# Interface substitutions in a minibinder against an ArsR family regulator

The target was an ArsR family transcriptional regulator, or possibly one domain of it.

Target sequence: MSYADELRKHARIAILRFLEDAPKYTSNVSMLATQLPRVGIAFTRDQVTTEAHWLAEQGLVEVEDHAGFLVVVATTRGVEIAQGIARHPDIQRPRPGA

Starting binder, 92 residues: DRERLARALRRLARAIDEAGLPEPFVMLLGEQVQFILKFVRDFRRDARDDPDNSGEGERRKRRKVRKAYREAKDHTEELIGVVHRRAAQMRQ

Here is the predicted structure of the unmutated complex.
């Protein structure tokens, strides 16, 4: 288990928690990249894009491309993981509190 | 910085009005604007509720809020760019 793997797991739960707190569970790659450093994750926009697509492949978000603007919407399952109701082995468990 | 964000939001509103975009896309943009505003509101709330009233504490809180407004302005300007790109695609 590498540090990079742990960092990706952390980024994944952080993204889902940001989405869970967002209006209609909706955000975008640009905003997510701005927010991740607040929880100690310095990902580039390309790295956030990669993780958003990975989460989409897992059925946890939908990614919509609007003229190069990537909108990210959490699914019900994605919200459940953000809330700690469900688990995914490649996503860190959410911490208590916000 | 608050005024710069307000000017950017007015520019975005004008761009949306002029572009004649499909209603579902306009609603999507509105949701993104709400997120931008919540972003700033949350930083302001955190600063107000932070008990550190030392001189350094107050300066740090002000810097965080100013940064949040600047980032919000940048995101709003990004949305203006998205409006223009979508409008250009519709003309093709």
């Amino acid at each position: 288990m590498s540090y990079a793997d742990e960092l990706r797991k952390h980024a994944r739960i952080a993204i889902l928690r940001f989405l869970e707190d967002a209006p209609k569970y909706t955000s975008n790659v640009s905003m997510l990249a701005t927010q991740l450093p607040r929880v100690g994750i310095a990902f580039t926009r390309d790295q956030v894009t990669t993780e958003a697509h990975w989460l989409a492949e897992q059925g946890l978000v939908e990614v919509e491309d609007h003229a190069g603007f990537l909108v990210v919407v959490a699914t019900t399952r994605g919200v459940e993981i953000a809330q700690g109701i469900a688990r995914h082995p490649d996503i860190q468990r959410p911490r208590p509190g916000a | 910085d608050r005024e710069r964000l307000a000017r950017a939001l007015r520019r975005l509103a004008r761009a949306i009005d002029e572009a004649g975009l499909p209603e579902p896309f306009v609603m999507l943009l509105g949701e993104q604007v709400q997120f931008i505003l919540k972003f700033v509101r949350d930083f302001r709330r955190d600063a107000r509720d932070d008990p550190d009233n030392s001189g350094e504490g107050e300066r740090r809180k002000r810097r965080k809020v100013r940064k949040a407004y600047r980032e919000a302005k940048d995101h709003t300007e990004e949305l203006i760019g998205v409006v223009h790109r979508r409008a250009a695609q519709m003309r093709q």

The site on the target spanned helix residues (D21, S30, M31, T34, Q35, R38, R45), strand residues (T26, S27, N28, E64, H66, F69, V71) and loop residues (A22, P23, K24, A67, G68). The binder faced it with helices 2 and 3. All structures and binding effects here were computational predictions, which only experiments could confirm. Each round modified the running best, initially the starting binder, and was judged against it.

## Round 1: Q32->T

Q32->T was computed to be unfavorable. On binder helix 2, Q32 had hydrogen-bonded to target N28 and rested against target F69. The threonine variant could not be placed reliably on the target and was dropped. Its shorter, branched side chain probably lacked the reach of the glutamine amide.

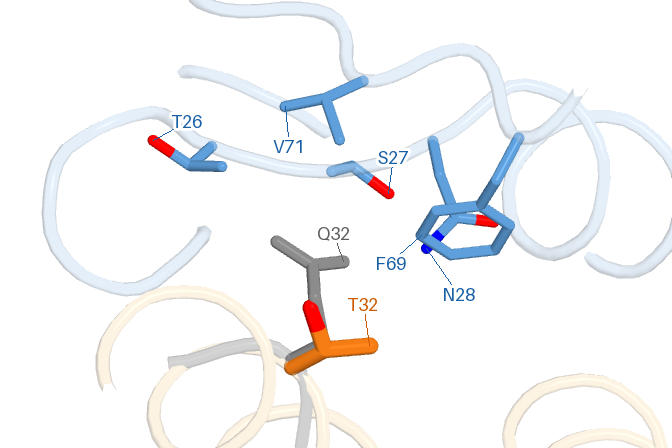
Q32->T, with the old side chain in gray, the new one in orange, and target T26, S27, N28, F69 and V71 in blue. These views use one predicted model apiece and draw its polar contacts as dashes; the text counts only contacts that most of the models share.

## Round 2: H75->A/V82->M

With H75->A/V82->M, the modelled interface deteriorated sharply. On binder helix 3, H75 had hydrogen-bonded to target S30 and T34 and lain against S30 and M31, while binder V82 touched target F69. No dependable binding geometry emerged. Removing the polar ring or crowding F69 with a longer side chain could each have been responsible.

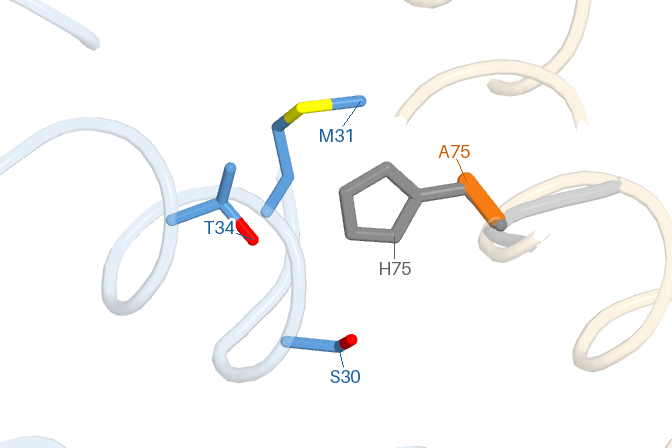
H75->A, overlaid on the earlier design's pose, beside target S30, M31 and T34.

## Round 3: F43->V

F43->V was computed to be favorable and entered the running best. The phenylalanine on binder helix 2 had leaned on target R38, whereas valine made no consistent contact in this model. Binder R85 gained packing against target A67, but binder E71 lost its contact with target T34, and binder H75 its hydrogen bond to target S30. These changes did not readily explain the gain, though less bulk near R38 may have helped.

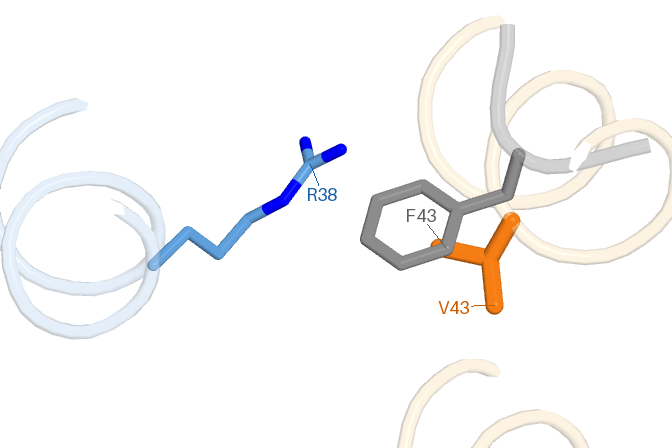
F43->V beside target R38.

## Round 4: E78->Y/R85->Q

The pair E78->Y/R85->Q was computed to be strongly unfavorable. From binder helix 3, E78 had formed a salt bridge with target R45, hydrogen-bonded to S30 and touched F69, while binder R85 hydrogen-bonded to the backbone of target A67. The variant sat differently, with its tyrosine against target G40 and A42 and its glutamine without a lasting contact. Either original residue may have helped position the helix.

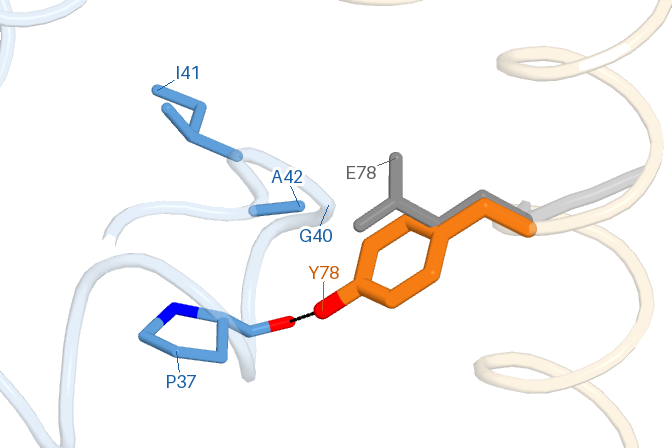
E78->Y near target P37, G40, I41 and A42, with the earlier binder overlaid on the variant's pose.

## Round 5: E78->P

The modelled interface deteriorated severely with E78->P. The binder had no reliable placement. Proline could not reproduce the glutamate's bonds to target R45 and S30, and it also tends to disrupt helices, so lost pairing and a distorted helix 3 were both plausible causes.

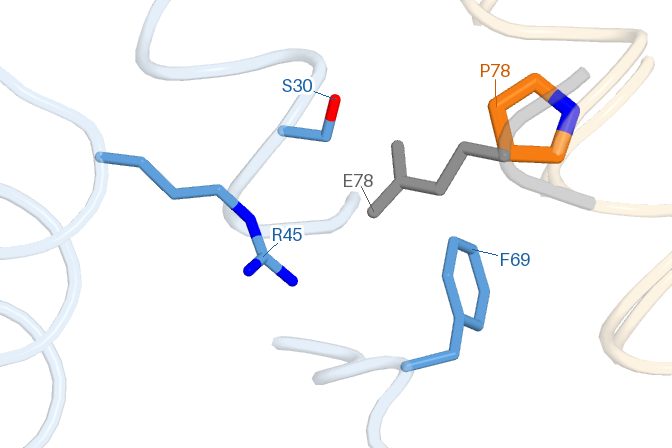
E78->P with target S30, R45 and F69.

## Round 6: E78->W/L79->V

E78->W/L79->V was computed to be highly unfavorable. Both original binder residues had touched target F69, and the variant's position was uncertain. Tryptophan removed the charge facing target R45, while valine shortened the neighboring side chain. Every replacement of binder E78 had fared badly, suggesting a need for the carboxylate, although none tested charge alone.

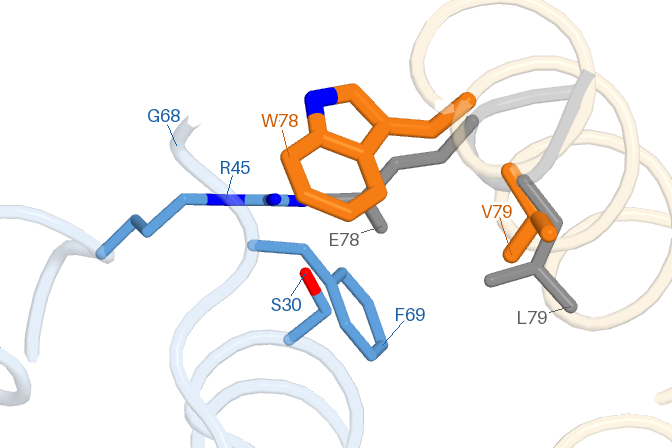
E78->W/L79->V, overlaid on the earlier design's pose, with target S30, R45, G68 and F69.

## Round 7: E31->I

E31->I improved the modelled interface greatly and was carried forward with V43. On binder helix 2, glutamate had formed a salt bridge with target K24, whereas isoleucine nestled against target P23, K24 and T26. New packing also appeared between binder Q34 and target P23, binder K38 and target D21, and binder F39 and target Q35, although binder R85 packed less against target A67. The proline ring, lysine stem and threonine methyl apparently offered a nonpolar patch worth more than an exposed charge pair.

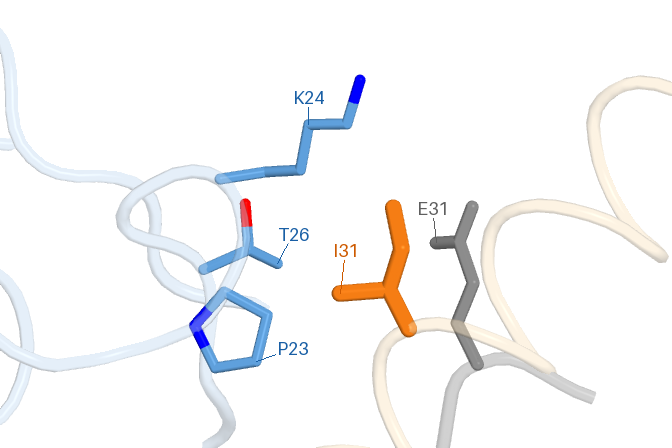
E31->I beside target P23, K24 and T26.

## Round 8: D42->W/E71->R

Together, D42->W/E71->R were computed to be very unfavorable. On binder helix 2, D42 had sat near the similarly charged target D21, and tryptophan instead lay against target R38. Position 71 on binder helix 3 touched target T34 before and after. Among other shifts, binder Q34 and F35 both lost contact with target P23. That disturbance may have outweighed any relief of repulsion, but neither substitution could be blamed alone.

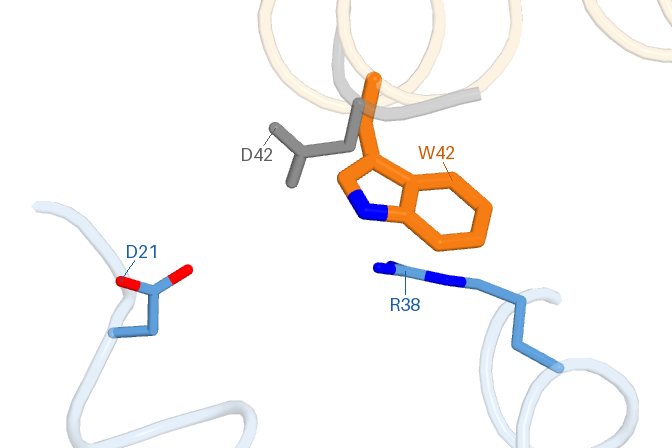
D42->W with target D21 and R38.

## Round 9: H75->I

After H75->I, the modelled interface deteriorated markedly. Isoleucine preserved the packing against target S30 and M31 but could not hydrogen-bond to S30 or T34. Covering those hydroxyls with a bulky nonpolar group probably kept water away without offering a replacement partner.

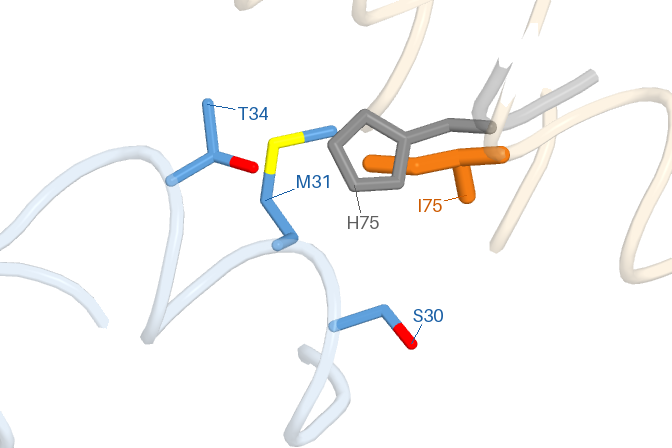
H75->I facing target S30, M31 and T34.

## Round 10: F35->N/R86->V

F35->N/R86->V was computed to be strongly favorable, and both substitutions joined I31 and V43 in the running best. On binder helix 2, F35 had covered target A22, P23, S27 and M31. Asparagine stayed against P23 and S27 and added a hydrogen bond to the backbone of target T26. On binder helix 3, V86 settled against target H66, which arginine had only grazed.

Binder Q32 also gained a hydrogen bond to the backbone of target S27, and binder I36 met target M31. A compact amide may have let helix 2 fit the strand more closely, but its contribution could not be separated from the valine's.

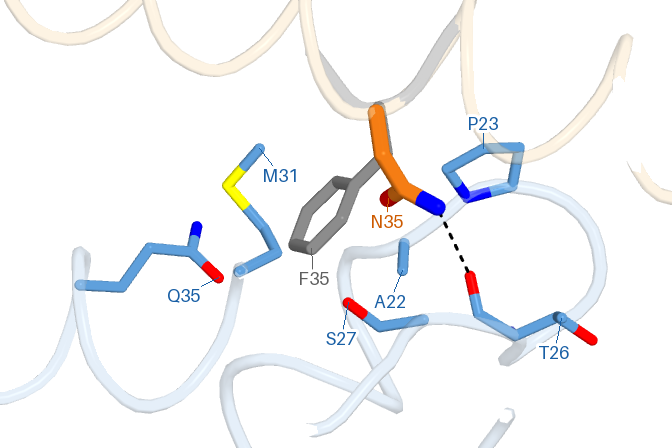
F35->N among target A22, P23, T26, S27, M31 and Q35.

## Round 11: D46->Y

D46->Y left the modelled interface about as good as before and was not kept. On binder helix 2, aspartate's salt bridge with target R38 gave way to tyrosine packing on the same residue. Arginine can partner both carboxylates and aromatic rings, so the exchange may have been roughly even.

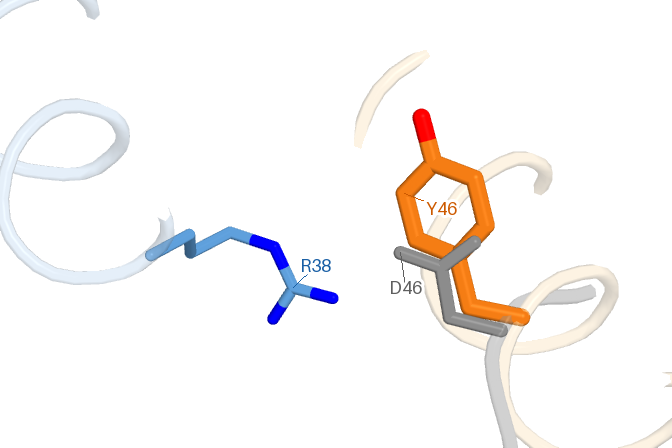
D46->Y next to target R38.

## Round 12: F25->M

The computed effect of F25->M was neutral, so F25 stayed. Both side chains reached target H66 from binder helix 2, although binder V86 lost its own contact with that histidine. A flexible nonpolar group seemed to serve about as well as a ring.

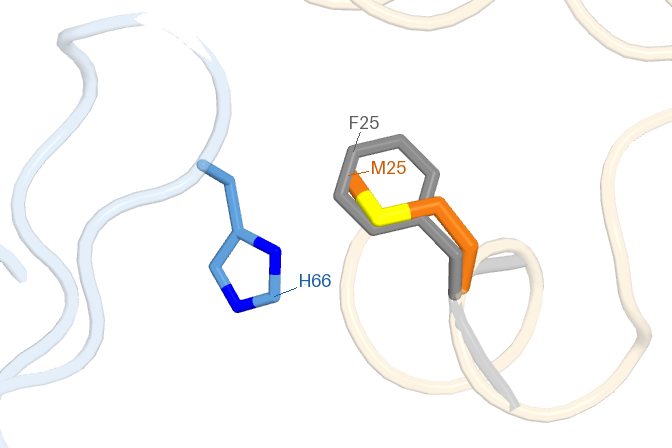
F25->M beside target H66.

## Round 13: L28->F/N35->H

The modelled interface deteriorated with L28->F/N35->H. At position 28 on binder helix 2, phenylalanine retained leucine's contacts with target H66 and V71. The new histidine hydrogen-bonded to target S27 and reached M31, but lacked asparagine's bond to the T26 backbone. Binder Q32 lost its hold on target S27, and binder I36 left target M31. Either larger side chain may have eased the helix away from the strand.

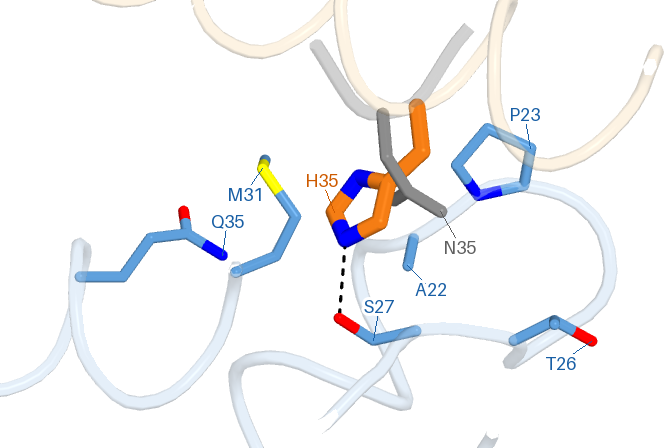
N35->H among target A22, P23, T26, S27, M31 and Q35.

## Round 14: I36->W

I36->W was computed to be unfavorable. Tryptophan still met target M31 from binder helix 2, but binder Q32 lost its bond to the target S27 backbone, and binder K38 and V43 no longer packed against target D21 and R38, respectively. Target R38 gained a salt bridge with binder E71 while approaching the positive binder K67. The indole was probably too large to preserve the surrounding fit.

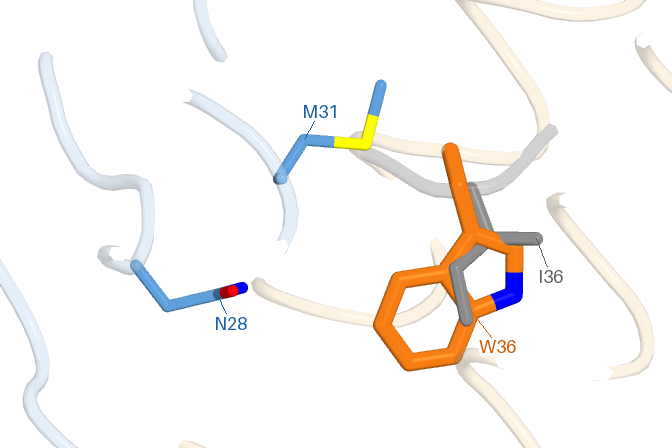
I36->W with target N28 and M31.

## Round 15: V43->A

V43->A made little computed difference, and valine was retained. In the running best, binder V43 now touched target R38, which alanine did not consistently reach. R38 exchanged its salt bridge with binder D46 for one with binder E71, and binder I36 lost contact with target M31. The arginine's ability to change partners may have cushioned the substitution.

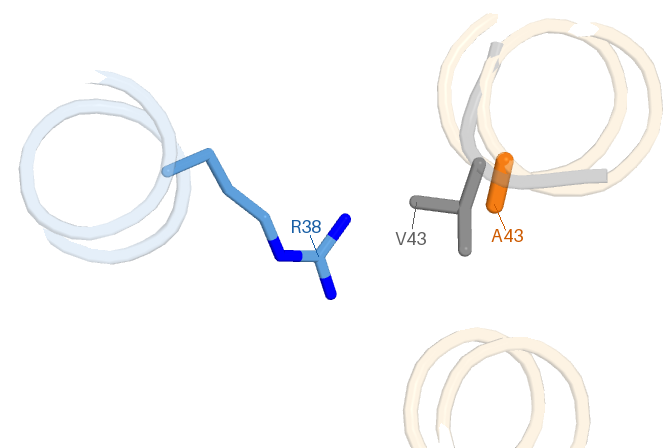
V43->A near target R38.

## Round 16: D46->E

With D46->E, the modelled interface held steady and the running best was unchanged. Glutamate preserved the salt bridge to target R38, presumably because both side chains were flexible enough to absorb the extra length.

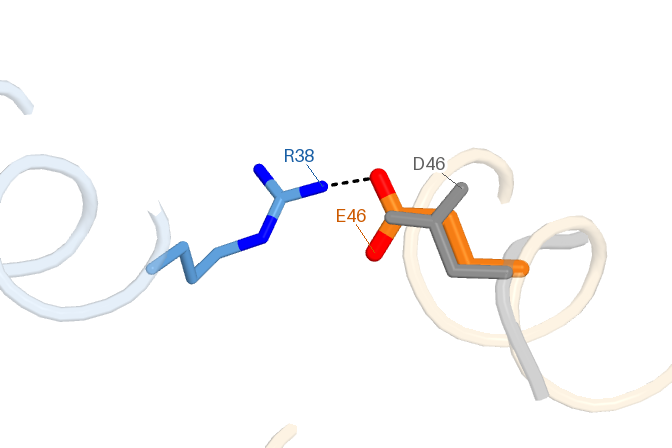
D46->E beside target R38.

## Round 17: L28->V/E71->I

L28->V/E71->I was computed to be roughly neutral and was not adopted. Valine kept contact with target V71 but fell short of H66, and isoleucine only brushed target T34, where glutamate had packed. Unless opposing effects cancelled, neither diminished contact was essential.

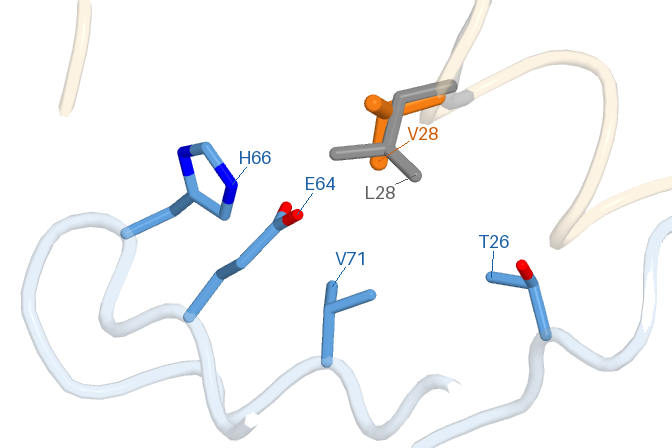
L28->V with target T26, E64, H66 and V71.

## Round 18: H75->S

H75->S neither improved nor worsened the modelled interface appreciably, so histidine remained. Serine lost the hydrogen bonds to target S30 and T34 and scarcely reached M31, while binder V43 slipped off target R38. Those bonds therefore seemed dispensable here. Unlike isoleucine, a small polar residue may have left the target hydroxyls hydrated, although the two were tested in different backgrounds.

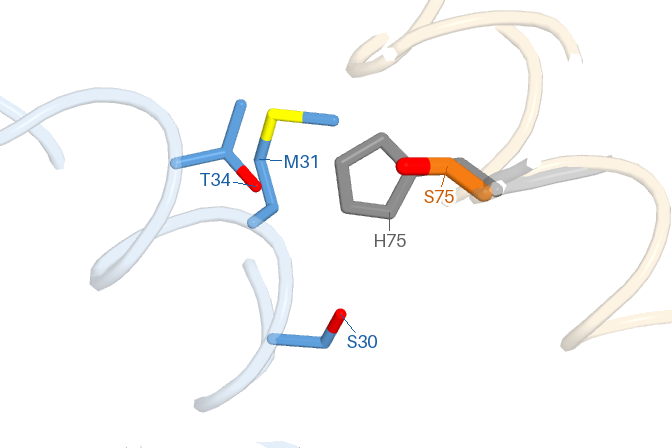
H75->S facing target S30, M31 and T34.

## The design and what the predictions favored

The best design overall came from round 10. It carried E31->I/F35->N/F43->V/R86->V, and its confidently modelled interface ranked far above that of the starting binder.

Final sequence: DRERLARALRRLARAIDEAGLPEPFVMLLGIQVQNILKFVRDVRRDARDDPDNSGEGERRKRRKVRKAYREAKDHTEELIGVVHRVAAQMRQ

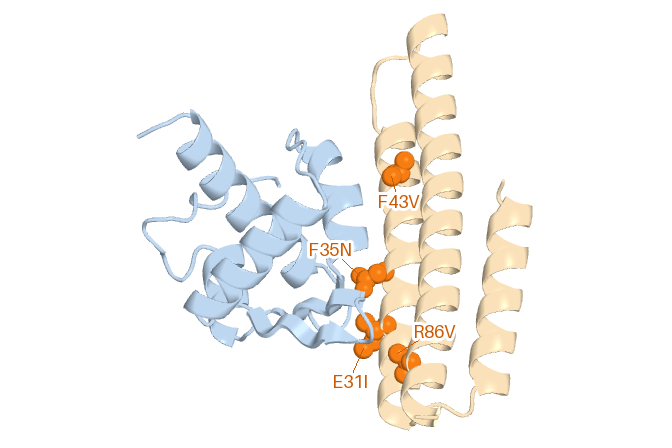
The final complex, with the target in pale blue, the binder in pale orange and side chains differing from the start as orange spheres.

On binder helix 2, the predictions favored a nonpolar residue at position 31 against target P23, K24 and T26, the largest gain from a single substitution. They also favored binder amides Q32 and N35 for hydrogen bonding along target T26 to N28, though N35 was introduced only together with V86. Binder I36 and F39 covered target M31, and a small side chain was preferred at binder position 43.

On binder helix 3, they favored E78 opposite target R45 and S30, and a polar residue, histidine or serine, at position 75. The best design also placed nonpolar L79 and V82 against target F69, and V86 against target H66. Binder positions 25 and 46 on helix 2 tolerated the alternatives tried.

The predictions argued against shortening binder Q32, replacing E78, or placing tryptophan at 36 or isoleucine at 75. Larger residues at binder positions 28, 35, 42 and 71 also fared poorly, though only in paired comparisons.